The binder, an antibody Fv, covers a mixed surface on a helix-turn-helix transcriptional regulator from Vibrio parahaemolyticus: a lysine-bearing loop near the N-terminus, and helices that expose aliphatic side chains among charged ones.

Target sequence: MELSKPTKLLATGKVLELLGVSRSSLDKLGQDGKFPKPLRVVKNRNSWPDSEVRMMILVFSSDASDDVIKSKVKEIEEARKGLI

Starting Fv: VH: DVQLQESGPSLVKPSQTLSLTCSVTGDSITNDDWSWIRKFPGNRLEYMGYVHESGSAYYNPSLKSRISITRDTSKNQYYLDLNSVTTEDTATYYCANDELDYWGQGTLVTVSA VL: DIVLTQSPATLSVTPGNSVSLSCRASQSVYVFLHWYQQKSHESPRLLIKFAKRLESGIPSRFSGSGSGTDFTLSINSVETEDFGMYFCQQDELLPYTFGGGTKLEIK

The two are predicted to dock like this:
């Protein structure tokens, strides 16, 4: 039986490593609506579910247009609301 | 710099428990998930499982509950226990981080009467 | 389990020539396929992450391509230090699995 890896929350440093980008690039992606906004589980500490980060890696790897990227980010953020 | 180092016996008798330690330096083991992988004679690699940063674990079903992966955060170490070993468990055992980009040097464990 | 099938099992090459190594997955792993090099008596060394991303410190003669089920590791102008085993590995689905490897050896 194959089991899914438990979802975990990634800190900024891990996200930068996985994406292969600088802090400033991640900040710009977020500002442009091209990356999901972080969750703040602990005050002043950004985190992201690893499933969302992996989904964005897939989207970036597909040469998707900016419109497709932004649309996917909105889908991800709307899905979070359903979980609250 | 994260560094991992396996330690434990190099020879284990059939039916006994194989117990290995991975010592981690350069990061706290509470900051990542930590894996065990083994390489059989003939170059076949098998992912064995991990211990999550919360302390819970995942085990490859192929090991049929013979496996336990635990940790001691005060020692910054995590452990592999594989019980009821046979000669087919002879392999080089590696510890590694979650992304499998930091590996220990590996330790050969031979299971022999 | 996702089976990764690497071919060929052994690849003999004269240094200076270019080679391609194949990895095929039994179901889509999207881009979550990674390439490792392992030389005798060493631990695996990550070369390529996410099918195409060259890891820091890895020579640019290495490159990766593919997505879904078919993946290729390419080495342009093989050097003597490149001989050894090459493994693909997927982390799309637990348990993570490795390919059977390709041995790159001097012709």
């Amino acid at each position: 039986m194959e089991l899914s890896k438990p979802t975990k929350l990634l800190a900024t440093g891990k996200v930068l490593e996985l994406l292969g980008v600088s802090r400033s690039s991640l900040d710009k992606l977020g500002q442009d609506g091209k990356f999901p906004k972080p969750l703040r589980v602990v005050k002043n500490r950004n985190s992201w579910p690893d499933s969302e980060v992996r989904m964005m890696i897939l989207v970036f790897s597909s040469d998707a247009s900016d419109d497709v990227i932004k649309s996917k980010v909105k889908e991800i953020e709307e899905a979070r609301k359903g979980l609250i | 710099d994260v560094q991992l180092q396996e330690s434990g016996p190099s020879l284990v008798k059939p039916s006994q428990t194989l117990s290995l330690t991975c010592s981690v330096t350069g990061d706290s083991i509470t900051n990542d998930d930590w894996s065990w992988i083994r390489k059989f004679p003939g170059n076949r690699l098998e992912y064995m499982g991990y211990v999550h940063e919360s302390g819970s674990a995942y085990y490859n079903p192929s090991l049929k509950s013979r496996i336990s992966i635990t940790r001691d955060t005060s020692k910054n170490q995590y452990y592999l226990d594989l019980n009821s070993v046979t000669t087919e468990d002879t392999a080089t055992y590696y510890c590694a981080n979650d992304e499998l980009d930091y590996w220990g040097q590996g330790t050969l464990v031979t299971v022999s009467a | 389990d996702i089976v990764l099938t690497q071919s060929p099992a052994t690849l003999s090459v004269t240094p200076g020539n270019s080679v391609s190594l194949s990895c095929r997955a039994s179901q889509s792993v999207y881009v979550f396929l990674h390439w490792y090099q392992q030389k005798s008596h060493e631990s695996p060394r990550l070369l390529i992450k996410f099918a195409k991303r060259l890891e820091s410190g890895i020579p640019s003669r290495f490159s990766g391509s593919g997505s879904g089920t078919d993946f290729t590791l390419s080495i342009n102008s093989v050097e003597t230090e490149d001989f050894g085993m090459y493994f693909c590995q997927q982390d799309e689905l637990l348990p993570y699995t490795f390919g059977g490897g390709t041995k790159l050896e001097i012709k």

Numbering runs sequentially along each chain, and binder residues are marked VH or VL. At the start, acidic VH residues pair with target K5, K8 and K14, while VL covers target L18, R54, I57 and L58. All structures and outcomes here are computed, and none has been confirmed by experiment. Each mutant is built on, and compared with, the best design so far, called the reference.

## Mutant 1: three aromatics

VH Y58D, VL F32Q and VL F50I remove rings that rest, respectively, on target L3, on R54, and on L18 and I57. Together they are predicted to be severely detrimental to binding. No reliable pose emerges; lost aromatic packing is a plausible cause, though no single swap can be blamed. The starting design remains the reference.

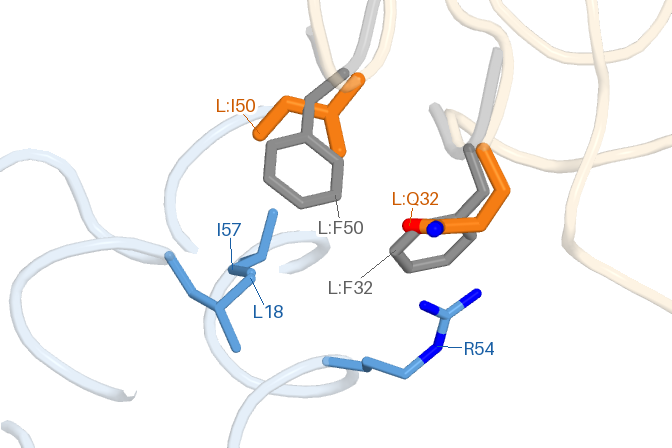
VL F32Q and F50I are overlaid on the earlier pose, with old side chains gray, new ones orange, and target L18, R54 and I57 blue. These views use one predicted model apiece and draw its polar contacts as dashes; the text follows the consensus of the predictions, so the two can differ.

## Mutant 2: CDR-L2 and CDR-L3

VL F50M replaces the ring on target L18 and I57, and VL L93H the leucine against target E2. Bearing both, the Fv is expected to bind less strongly, so neither is kept. Its placement is uncertain, but flexible methionine may be a poor substitute for a flat ring.

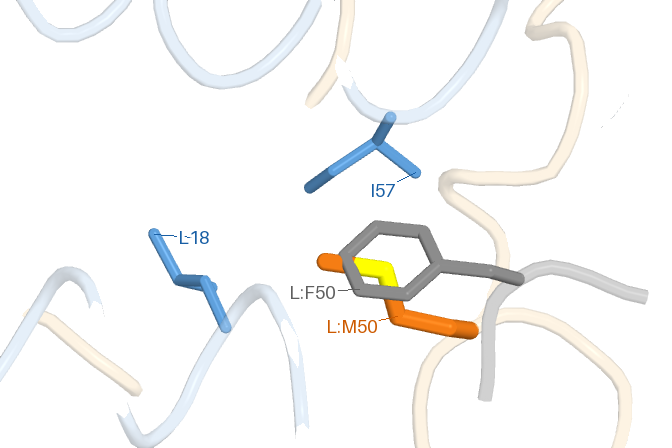
VL F50M is shown beside target L18 and I57.

## Mutant 3: hydrophobic size

Consider VL F32W with VL L94V, enlarging the ring on target R54 and shortening the side chain against target S4 and K5. Predicted affinity falls steeply, and the reference stands. There is no dependable pose to inspect, but since both swaps stay hydrophobic, shape is a likely issue.

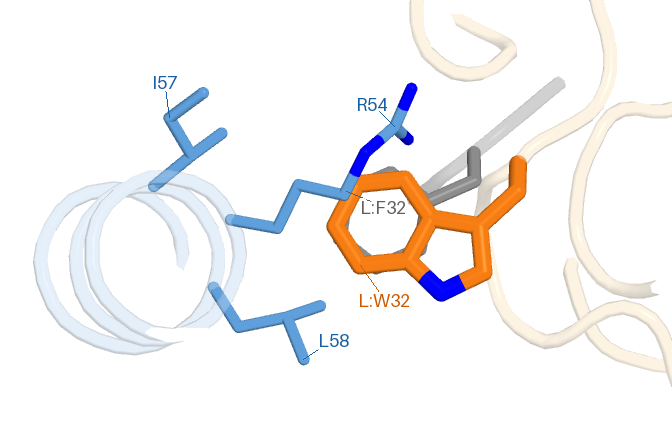
VL F32W is shown with target R54, I57 and L58.

## Mutant 4: acid to amide

VL E92Q neutralizes a CDR-L3 glutamate that only grazes target R54. The swap is predicted to make the Fv a more potent binder, and this becomes the reference. The glutamine hydrogen-bonds to the backbone of target E2. An amide can donate a hydrogen bond where a carboxylate cannot, and probably sits more comfortably near an acidic residue.

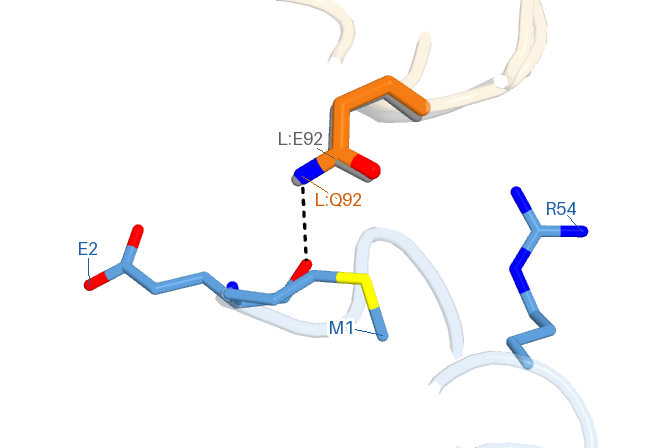
VL E92Q is shown with target M1, E2 and R54.

## Mutant 5: the CDR-L1 valine

VL V31N changes a valine lying against target L58 and S61. Applied to the reference, it is predicted to be highly detrimental to binding and is dropped. The complex cannot be modelled with confidence; presumably a polar amide is a poor partner for the target leucine.

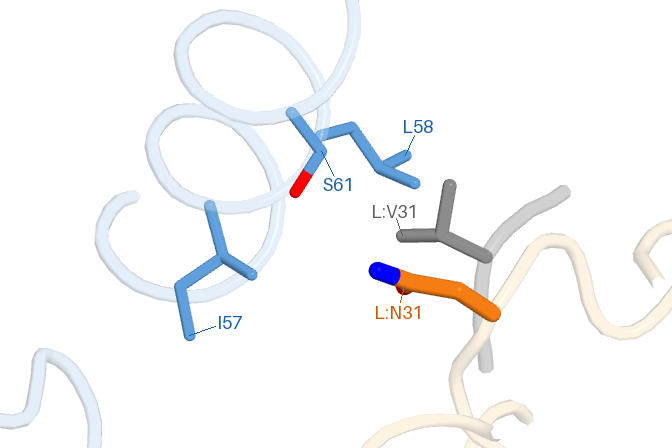
VL V31N is shown near target I57, L58 and S61.

## Mutant 6: tryptophan alone

VL F32W now comes by itself, replacing a phenylalanine that contacts target M1 and R54. With this swap, the Fv is expected to bind far less strongly, and the reference is unchanged. No convincing pose results. Tryptophan thus does harm without VL L94V, perhaps because the indole is too bulky.

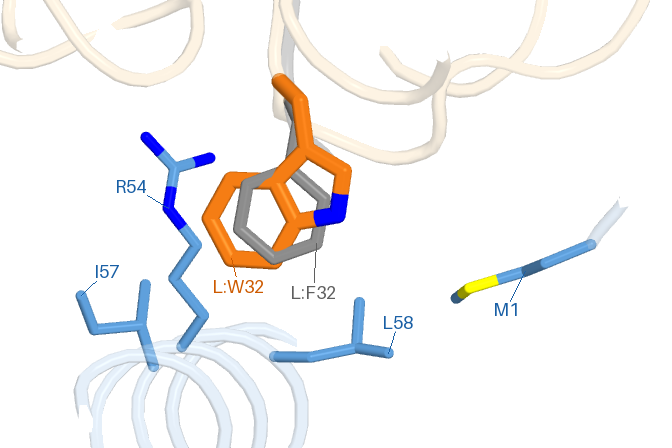
VL F32W is shown among target M1, R54, I57 and L58.

## Mutant 7: CDR-L1 and CDR-L3

Take VL V31N again, at target L58 and S61, with VL Q92F, which removes the amide bonded to the target E2 backbone. Computed affinity is much lower, and both are discarded. The pose is unresolved, and since VL V31N alone could account for the loss, we learn little about the phenylalanine.

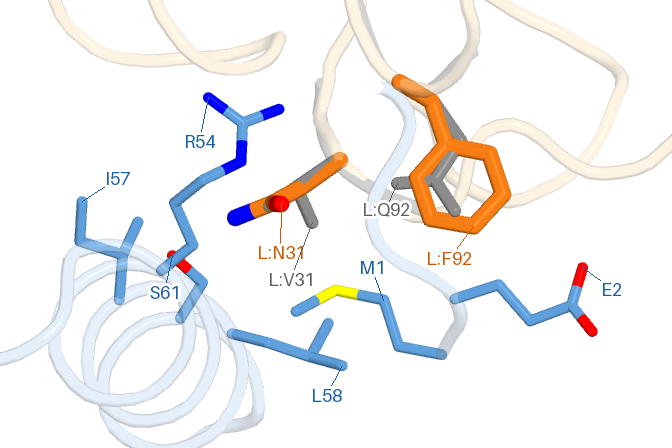
VL Q92F and V31N are overlaid on the earlier pose near target E2, R54, L58 and S61.

## Mutant 8: two VH acids

VH D33N removes salt bridges to target K5 and K8. VH E99Y replaces a glutamate that lies along target K14 and L18 and pairs with that lysine. Together they are predicted to strengthen binding, and both enter the reference.

VH N33 just brushes target K8, while VH Y99 retains the packing on target K14 and L18. Elsewhere, VH D101 takes up a salt bridge with target K14 and VL R53 settles against target L19, although VL E55 approaches the like-charged target E17. The ring may cover this partly nonpolar patch better while a neighboring acid satisfies the lysine, but neither swap is tested alone.

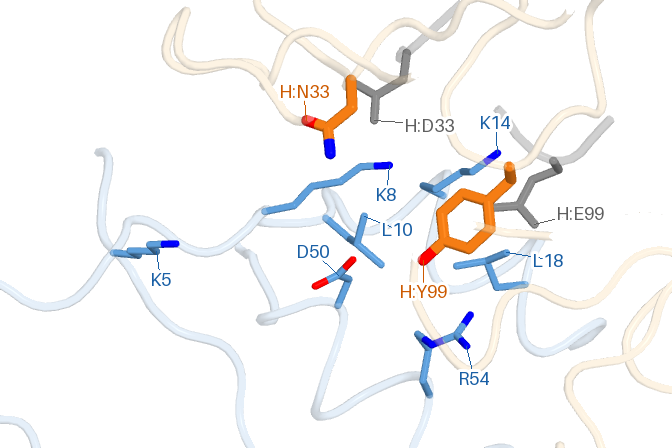
VH E99Y and D33N are shown with target K5, K8, K14, L18, D50 and R54.

## Mutant 9: around one helix

VH Y99H changes the ring on target K14 and L18, and VH D101E lengthens the acid paired with target K14, near E17. VL R53Y removes an arginine that hydrogen-bonds to the backbone of target E17, L18 and L19 and leans on L19. The combination is predicted to damage binding badly and is not retained. Without a trustworthy pose, losing those backbone bonds is only one possible explanation.

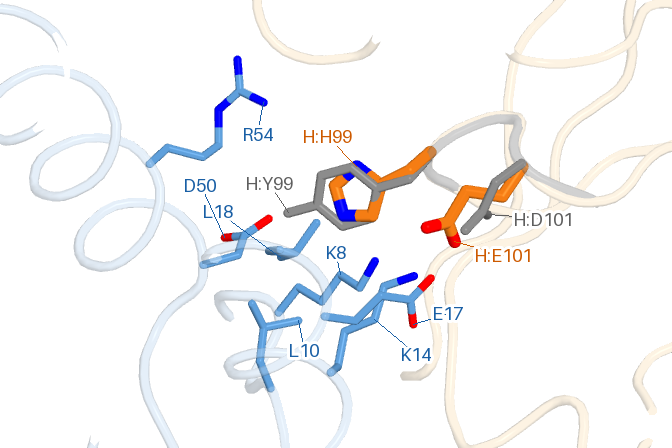
VH Y99H and D101E are overlaid on the earlier pose near target K14, E17 and L18.

## Mutant 10: the CDR-H1 asparagine

VH N31S alters a residue with no persistent target contact. Carrying it, the Fv is expected to bind about as strongly as before, so the reference keeps asparagine. Serine likewise makes no lasting contact, which probably explains the indifference, even though VH N33 gains packing on target K8 and VL L94 on target K5.

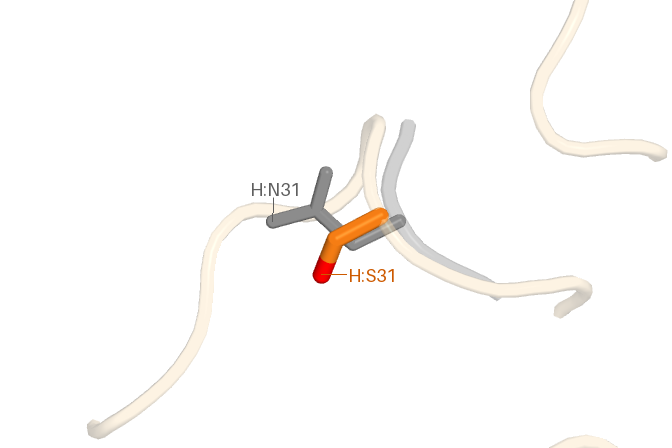
VH N31S is shown with no target residue close enough to draw.

## Mutant 11: leucine in CDR-L2

Consider VL F50L, at the ring covering target L18 and I57. Predicted affinity is lowered, and phenylalanine stays. Leucine scarcely reaches either residue, suggesting that this patch needs a large side chain as well as a hydrophobic one. New packing of VH Y99 on target K8 apparently fails to compensate.

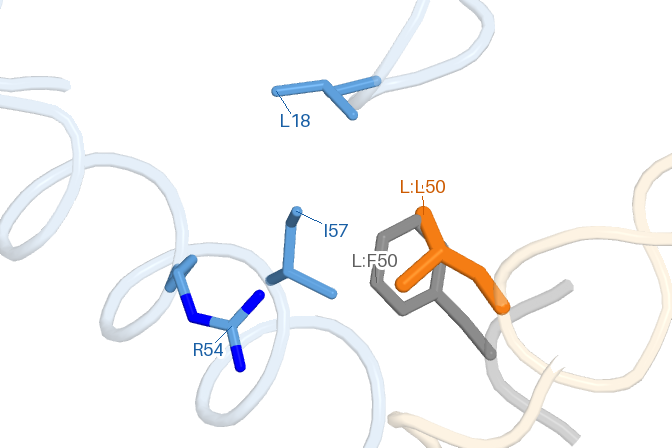
VL F50L is shown with target L18, R54 and I57.

## Mutant 12: rings on both chains

VH H52Q replaces a histidine against target P6, VH Y102T a tyrosine with no stable target contact, and VL Y30L a tyrosine on target L58. The set is predicted to render the Fv more potent at binding, and all three are carried forward.

VH Q52 only skims target P6, VH T102 stays uninvolved, and VL L30 maintains contact with target L58. Meanwhile VH Y99 gains packing on target D50 and a hydrogen bond to target R54, and VH D98 no longer sits close to the like-charged target D50. The benefit may therefore be indirect, through CDR-H3, and cannot be assigned to one swap.

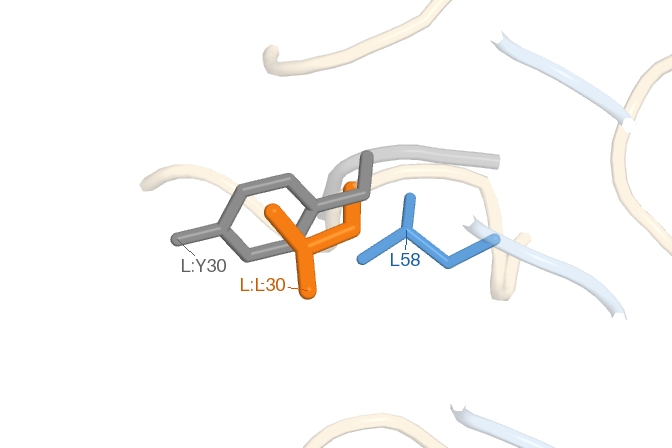
VL Y30L is shown beside target L58.

## Mutant 13: three amides

VH D98N neutralizes the acid bridging target K5 and K8, VL V31N changes the valine on target L58, and VL Y96Q replaces a ring in glancing contact with target K5. These swaps are predicted to be very detrimental to binding, and none is kept. No clear pose is found. Lost salt bridges could contribute, but VL V31N again confounds the reading.

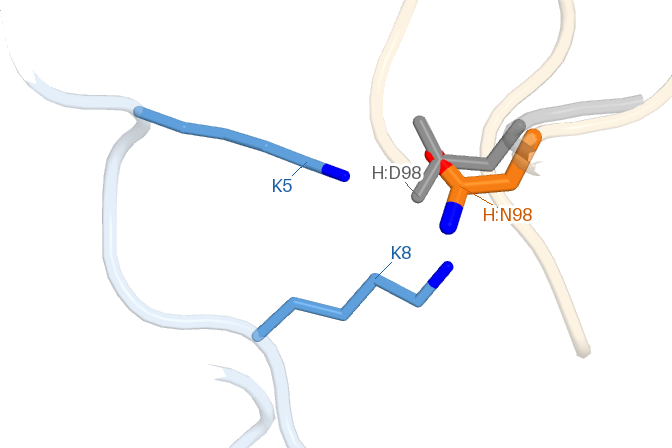
VH D98N is overlaid on the earlier pose beside target K5 and K8.

## Mutant 14: arginine in CDR-L3

VL L94R replaces the leucine resting on target K5. Bearing arginine, the Fv is expected to bind much more weakly, so leucine stays. The new side chain hardly meets target K5, VH D98 loses its salt bridge to that lysine, and VH Y99 loses its packing on target D50 and its bond to target R54. VH D32 does gain a bridge to target K14, but a positive charge beside the target's lysines probably unsettles the network.

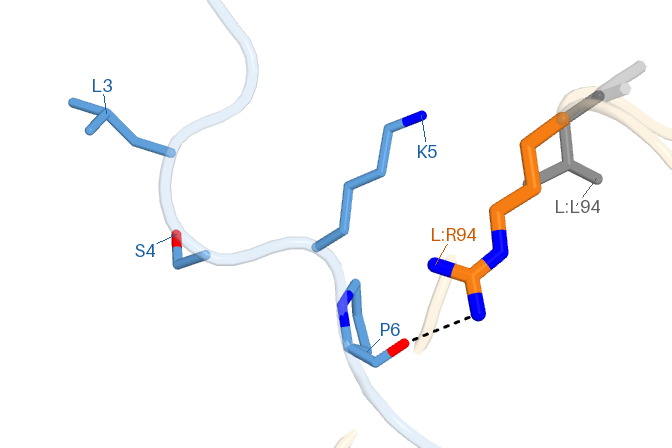
VL L94R is shown along target L3, S4, K5 and P6.

## Mutant 15: two VL charges

Take VL K49Y, at a framework lysine bonded to the target E17 backbone, with VL D91N, at an aspartate holding target R54 by a salt bridge and a backbone hydrogen bond. Modelled affinity drops, and the reference stands.

VL Y49 makes only marginal contact with target E17 and L18, and VL N91 keeps just the backbone bond. The pose shifts: VH D32 trades target K8 for K14, VH D98 loses its bridge to target K5, VH Y99 comes off target K14, and VH T30 gains a backbone bond with target R45. Either original VL residue may help fix the orientation.

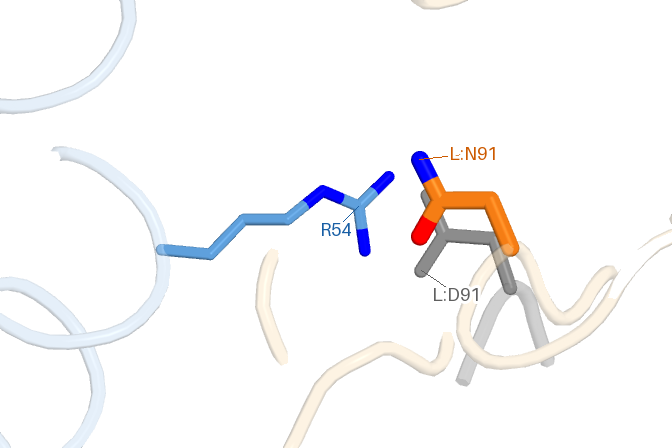
VL D91N is shown beside target R54.

## Mutant 16: around the target arginine

VL F32M and VL D91H change the ring and the acid that engage target R54, while VL Y96V shortens a residue grazing target K5. Together they are predicted to leave the Fv far less potent at binding, and they are set aside. No credible pose remains, so disruption around the arginine is likely but unproven.

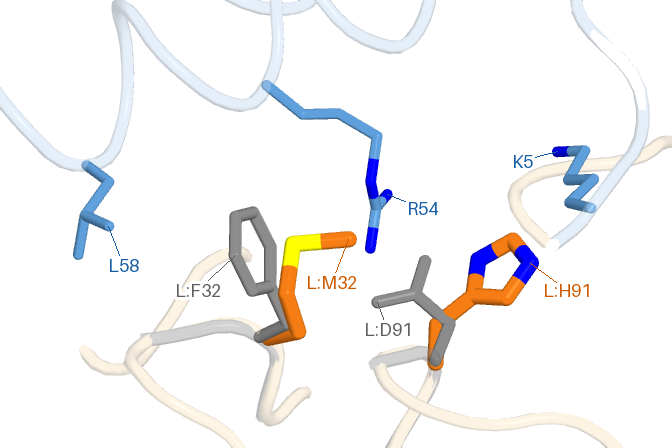
VL F32M and D91H are overlaid on the earlier pose with target K5, R54 and L58.

## What this target wants

The best design is mutant 12, carrying VH D33N, H52Q, E99Y and Y102T with VL Y30L and E92Q. It is predicted to bind far better than the start, with moderate confidence in the modelled interface.

Final Fv: VH: DVQLQESGPSLVKPSQTLSLTCSVTGDSITNDNWSWIRKFPGNRLEYMGYVQESGSAYYNPSLKSRISITRDTSKNQYYLDLNSVTTEDTATYYCANDYLDTWGQGTLVTVSA VL: DIVLTQSPATLSVTPGNSVSLSCRASQSVLVFLHWYQQKSHESPRLLIKFAKRLESGIPSRFSGSGSGTDFTLSINSVETEDFGMYFCQQDQLLPYTFGGGTKLEIK

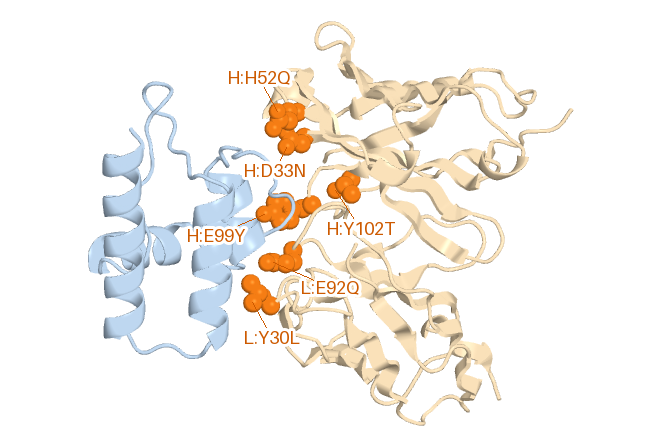
The final complex is shown with the target pale blue, the binder pale orange, and side chains that differ from the start as orange spheres.

Over the helices, the predictions favor well-fitted nonpolar side chains: phenylalanine at VL 32 against target R54, phenylalanine at VL 50 over target L18 and I57, and valine at VL 31 on target L58. At the N-terminal loop, they favor leucine at VL 94 against target K5, and glutamine over glutamate at VL 92. Single swaps support each of these preferences.

Less directly, contacts and combined swaps favor tyrosine at VH 99, spanning target K14, L18, D50 and R54. They also favor acids at VH 32, 98 and 101 for the target lysines, aspartate at VL 91 for target R54, and hydrogen-bond donors at VL 49 and 53 for the target backbone from E17 to L19. The predictions argue against enlarging the ring at VL 32, shrinking VL 50, making VL 31 polar, or putting a positive charge at VL 94.